# Fitting a minibinder to a bacterial alpha/beta hydrolase

This site on a bacterial alpha/beta hydrolase poses a mixed chemical problem. A strand offers backbone groups that need hydrogen-bond partners, while the surrounding helices present oily and aromatic side chains interspersed with acids. A binder has to cover the greasy surface without stranding the polar groups.

Target sequence: MGGMLASRFSLMYEDIISNLILINPIGLENYLEYVEYKDINFFYKKELQLKPENIINYQKKNYYDGQWNKNYEVLASHLIGWVNGKDWKSLAKISANTYDMIFTGSVIEEFKNFKVPVSLIIGTRDRTGPGRNWKKAGINYDLGRYDLLGKRVKKINNNIRLIELNGLGHLPQIEDFEKFYSELDKVLLN

Starting 93-residue minibinder: GRRRRILQEFLADAAFVIAPNKETGEVKVFIFAPSIAFGNRSFLIVVTKKGDDERVEVSSPDDEISEEEREDAAEFARFVLRLALALLEKQNR

All structures and binding outcomes here come from computer prediction, not from experiment. Each mutant carries substitutions in the binder and is compared with the reference, the best design up to that point.

## p.Phe16Tyr + p.Gln91His

In the binder's first strand, Phe16 pairs its backbone with target Ile21 and lies against target Ile21 and Ile23. Gln91, in the second helix, hydrogen-bonds to target Asn19.

The mutant is a far poorer predicted binder. It cannot be placed reliably on the target, so its contacts are unknown. A hydroxyl among isoleucines could be costly, but the histidine may also contribute.

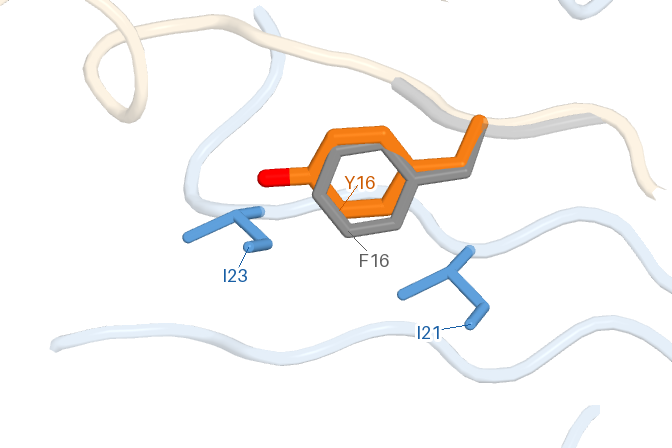
p.Phe16Tyr beside target Ile21 and Ile23, with the old side chain gray, the new one orange and target residues blue. Only one of the repeated predictions is pictured each time, with dashes for its possible hydrogen bonds; only those that persist from model to model count as bonds in the text.

## p.Leu7Asp + p.Phe79Asp

Leu7, in the binder's first helix, rests on target Phe177, and Phe79, in the second, on target Tyr181.

Computed binding goes down. Neither aspartate keeps a stable contact, and binder Arg4 loses its salt bridge to target Glu178. Short, charged side chains probably cover this aromatic surface poorly.

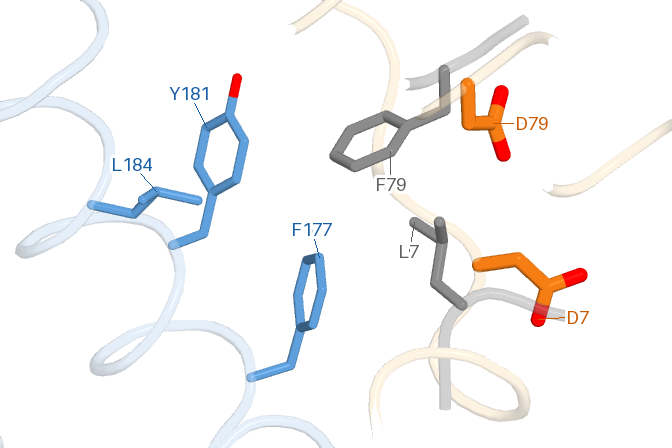
p.Leu7Asp and p.Phe79Asp with target Phe177, Tyr181 and Leu184.

## p.Phe10Trp + p.Leu83Arg

Phe10, in the first helix, has no lasting target contact. Leu83, in the second, leans on target Leu188 and Leu189.

The modelled interface improves, and this mutant becomes the reference. Arg83 still touches target Leu188 while adding a hydrogen bond to Tyr181 and a salt bridge to Asp185. Its hydrocarbon stem and charged tip seem suited to this border between oily and polar surface. Trp10 finds no steady partner, though an indirect contribution remains possible.

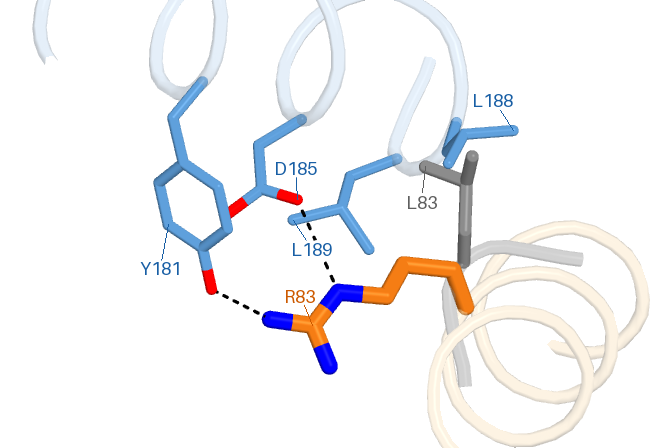
p.Leu83Arg with target Tyr181, Asp185, Leu188 and Leu189.

## p.Leu7Tyr + p.Phe79Asn

In the reference, Leu7 touches target Phe177 and Tyr181, while Phe79 covers target Tyr181 and Leu184.

The predicted loss is large. Tyr7 keeps the leucine's partners and reaches target Leu184, but Asn79 disengages, and binder Gln8 loses some of its contacts. Both polar replacements of Phe79 accompany losses, suggesting that its ring matters, although position 7 changes each time too.

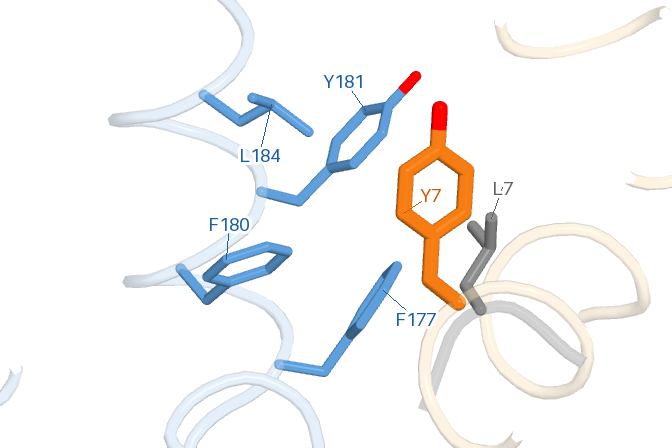
p.Leu7Tyr with target Phe177, Phe180, Tyr181 and Leu184.

## p.Glu69Gln + p.Gln91Glu

In the second helix, Glu69 grazes target Trp82 and Gln91 hydrogen-bonds to target Asn19.

Computed binding is essentially unchanged, so the reference stays. Gln69 makes no stable contact, and Glu91 keeps the hydrogen bond, presumably because acid and amide can both accept one.

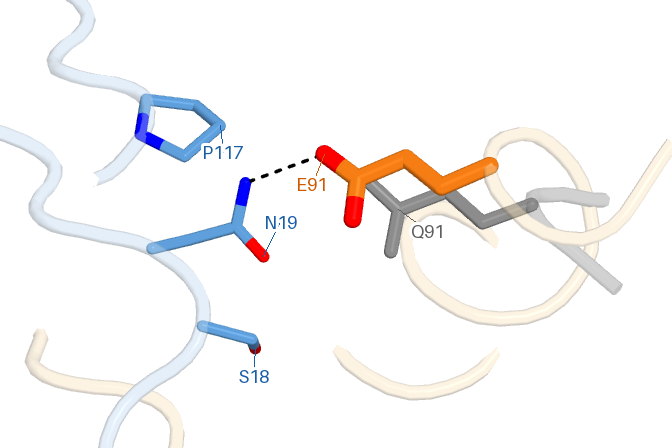
p.Gln91Glu with target Ser18, Asn19 and Pro117.

## p.Val17Ile + p.Leu87Met

Val17, in the first strand, sits against target Ala6, Phe9 and Ile17. Leu87, in the second helix, meets target Asn19 and Leu188.

This mutant ties with the reference in silico and is set aside. Both new residues retain those partners, and the binder's Ile17 also reaches target Leu20. These spots appear to tolerate modest changes in hydrophobic shape.

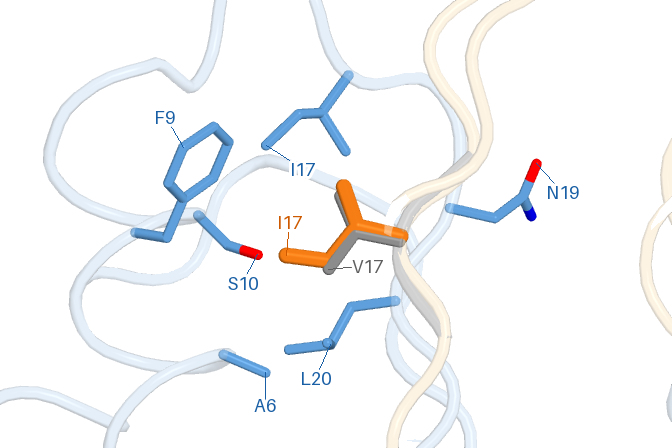
p.Val17Ile with target Ala6, Phe9, Ser10, Ile17, Asn19 and Leu20.

## p.Arg4Met + p.Gln8Leu

In the first helix, Arg4 lies on target Phe177 and forms a salt bridge with Glu178. Gln8 touches target Gln173, Ile174 and Phe177, with both its backbone and side chain hydrogen-bonding to Gln173.

The modelled interface deteriorates. Met4 and Leu8 preserve the packing, but the salt bridge and side-chain hydrogen bond disappear. Nonpolar contact alone probably cannot replace these polar links, though their separate worth is unknown.

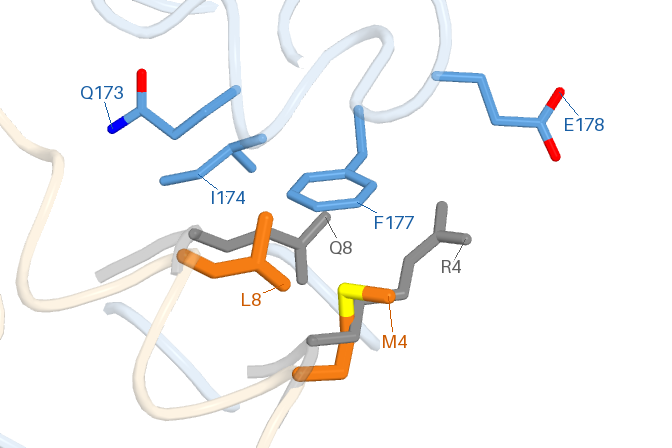
p.Gln8Leu and p.Arg4Met with target Gln173, Ile174, Phe177 and Glu178.

## p.Ile18Val + p.Arg83Lys + p.Leu87Tyr

Ile18, in the first strand, pairs its backbone with target Ser18 and Asn19. Arg83 engages target Tyr181, Asp185 and Leu188, and Leu87 touches target Asn19 and Leu188.

The mutant underperforms badly in silico. Val18 keeps the strand pairing, Tyr87 adds target Asn190, and Lys83 retains the salt bridge but drops the hydrogen bond to target Tyr181. That missing bond or the bulk of Tyr87 may matter, yet the contacts hardly explain so large a fall.

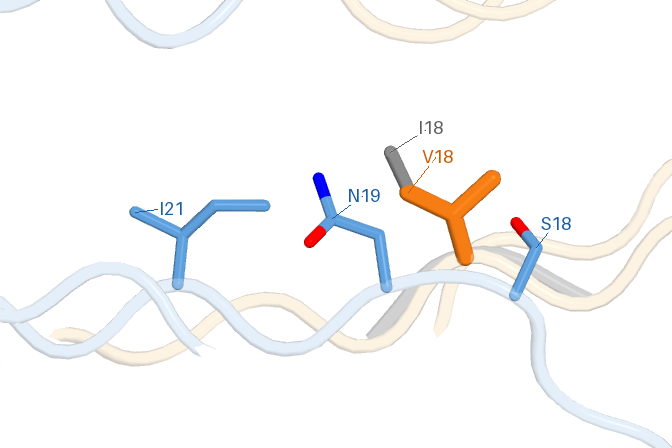
p.Ile18Val with target Ser18, Asn19 and Ile21.

## p.Glu9Arg + p.Phe16Ala

Glu9, in the first helix, brushes target Leu75 and His78. Phe16 covers target Ile21 and Ile23.

The result is a predicted loss. Arg9 has no steady partner, and Ala16 keeps the backbone pairing but leaves both isoleucines uncovered. Together with the tyrosine mutant, this suggests a preference for a large, wholly nonpolar residue at 16, though neither substitution is tested alone.

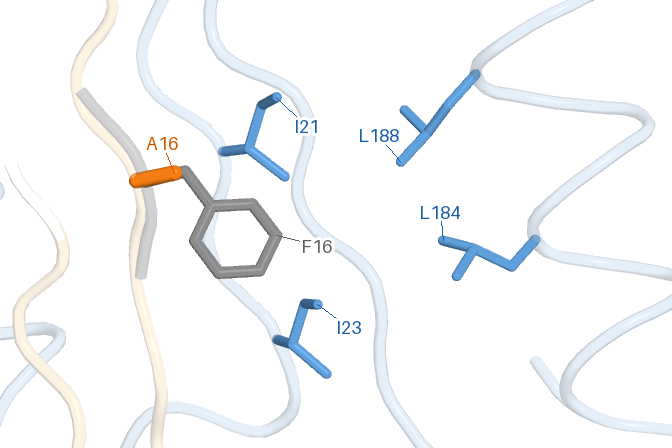
p.Phe16Ala with target Ile21, Ile23, Leu184 and Leu188.

## p.Arg3Leu + p.Leu7Lys

In the first helix, Arg3 has no stable target contact, while Leu7 rests on target Phe177 and Tyr181.

Predicted binding holds level, and the reference stands. Leu3 remains unengaged, and Lys7 touches both rings, probably through its long hydrocarbon stem, which aspartate lacks. Position 7 can thus accommodate a charge, strengthening the suspicion that losing Phe79 drives the earlier setbacks.

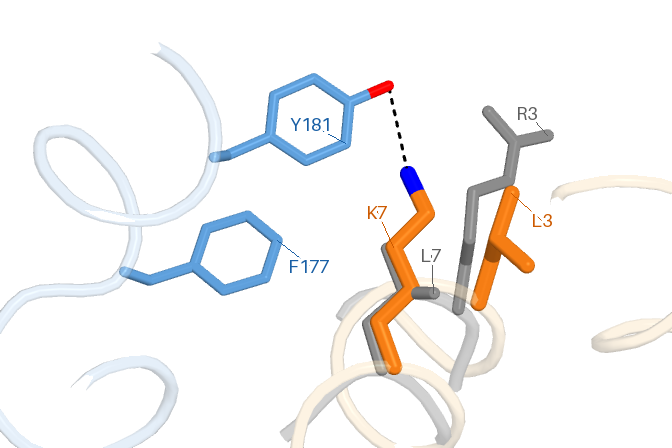
p.Leu7Lys and p.Arg3Leu with target Phe177 and Tyr181.

## p.Ala37Gly + p.Lys90Arg

The loop residue Ala37 skims target His78, and Lys90, late in the second helix, touches target Leu189.

The modelled interface is comparable, and neither substitution is kept. The Gly37 backbone hydrogen-bonds to target Trp82, while Arg90 bonds to the target's Leu189 backbone and touches Asn190. These peripheral bonds may be too exposed to water to add much.

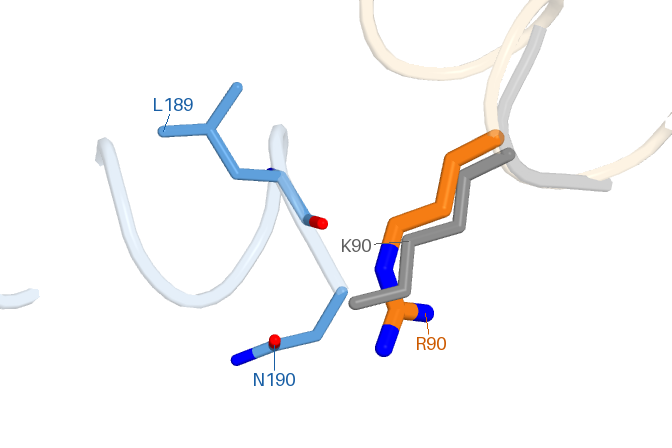
p.Lys90Arg with target Leu189 and Asn190.

## p.Phe38Tyr + p.Phe43Tyr + p.Asp63Gly

Phe38, in a loop, only grazes target Trp82. Phe43 in the third strand and Asp63 in another loop have no lasting target contacts.

The mutant is a better predicted binder and takes over as the reference. Tyr38 still grazes target Trp82, and the other two remain unengaged. The contacts do not explain the gain, which might arise within the binder's own fold.

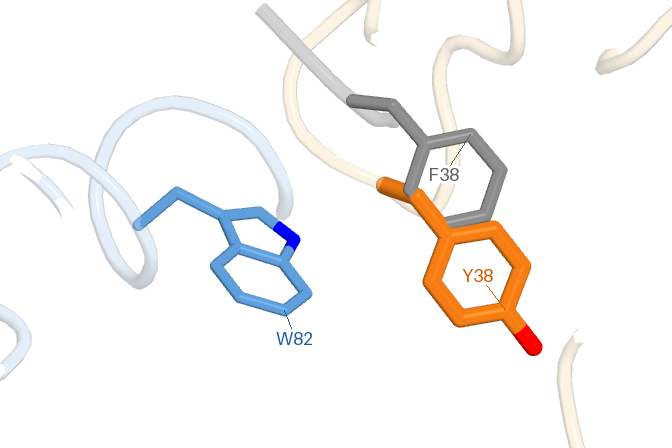
p.Phe38Tyr beside target Trp82.

## p.Asn40Gly + p.Ser42Asn + p.Lys90Arg

In the third strand, Asn40 brushes target Leu79 and Ser42 has no steady partner. Lys90 now touches target Leu189 and Asn190 and hydrogen-bonds to the Leu189 backbone.

Computed binding barely moves, leaving the reference in place. Gly40 disengages, Asn42 hydrogen-bonds to target Thr98, and Arg90 keeps only the links to target Leu189. These small exchanges may cancel out.

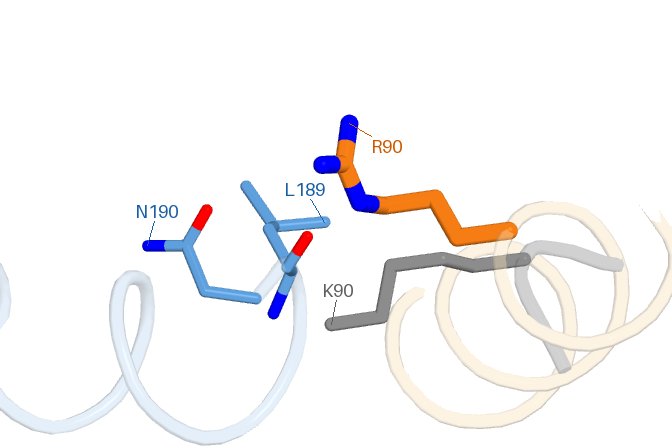
p.Lys90Arg near target Leu189 and Asn190.

## p.Phe76Leu + p.Lys90Arg

Phe76, in the second helix, makes no stable target contact. Lys90 engages target Leu189 and Asn190 as before.

This mutant outperforms the reference in silico and replaces it. Leu76 stays out of steady contact, and Arg90 holds target Leu189. Elsewhere, some contacts fade while binder Leu11 gains target Ile23 and binder Asp13 pairs its backbone with target Gly2. Since Arg90 also appears in mutants with no predicted gain, Leu76 may be subtly reseating the binder, but it is never tested alone.

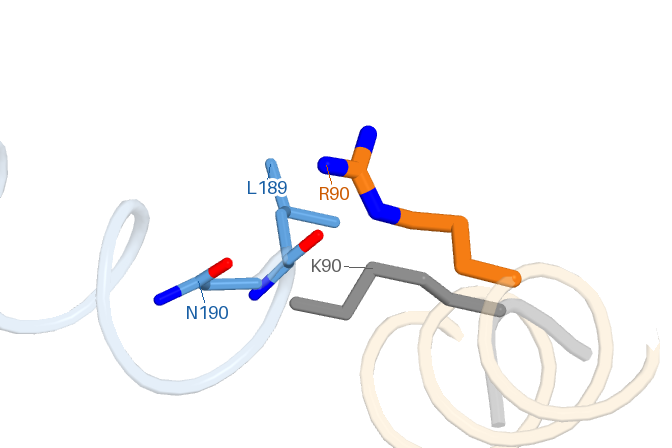
p.Lys90Arg alongside target Leu189 and Asn190.

## p.Ser42Gln + p.Ala86Lys

Ser42, in the third strand, lacks a steady partner, and Ala86, in the second helix, just reaches target Leu189.

There is no clear predicted gain or loss, so the reference is retained. Gln42 meets target Leu5 and Lys86 lies on target Leu189, but binder Arg41 loses target Leu91, possibly offsetting them.

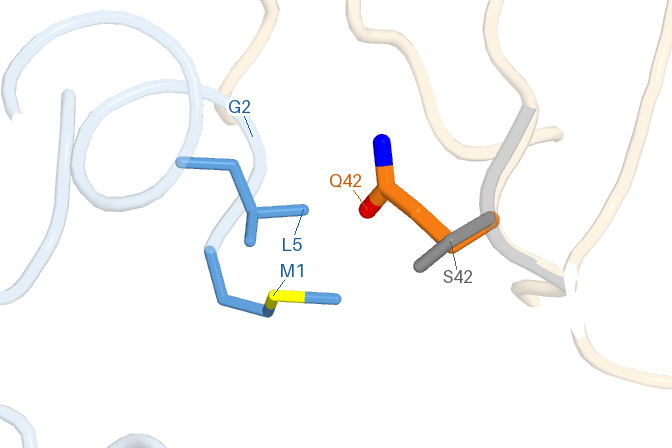
p.Ser42Gln with target Met1, Gly2 and Leu5.

## The resulting design

The best design carries p.Phe10Trp + p.Phe38Tyr + p.Phe43Tyr + p.Asp63Gly + p.Phe76Leu + p.Leu83Arg + p.Lys90Arg. It is a far better predicted binder than the starting design, with a confidently modelled interface.

Final sequence: GRRRRILQEWLADAAFVIAPNKETGEVKVFIFAPSIAYGNRSYLIVVTKKGDDERVEVSSPDGEISEEEREDAAELARFVLRRALALLERQNR

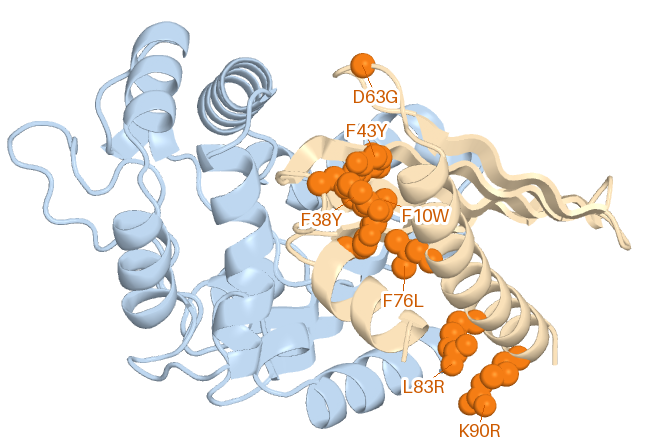
The final complex, with the target pale blue, the binder pale orange and side chains that differ from the start as orange spheres.

## What this target wants

The predictions favor a binder strand whose backbone, at positions 14, 16 and 18, pairs with the target between Ser18 and Ile23. Hydrophobic side chains surround it: binder Phe16 on target Ile21 and Ile23, valine or isoleucine at 17 near target Phe9, and binder Phe79 on target Tyr181 and Leu184. Binder Phe30 and Phe32 also cover target Phe9, but are never varied. Position 7 suits leucine or lysine, and 87 leucine or methionine.

At the polar margins, the predictions favor binder Arg4 opposite target Glu178, binder Gln8 at target Gln173, and binder Arg83 spanning target Tyr181, Asp185 and Leu188.

Substitutions are always combined here, so the cautions are inferences: avoid short polar residues at 79, shrinking or hydroxylating Phe16, and trading polar links for grease. Extra contacts at the rim often leave computed binding unchanged, whereas substitutions with little direct contact can accompany predicted gains.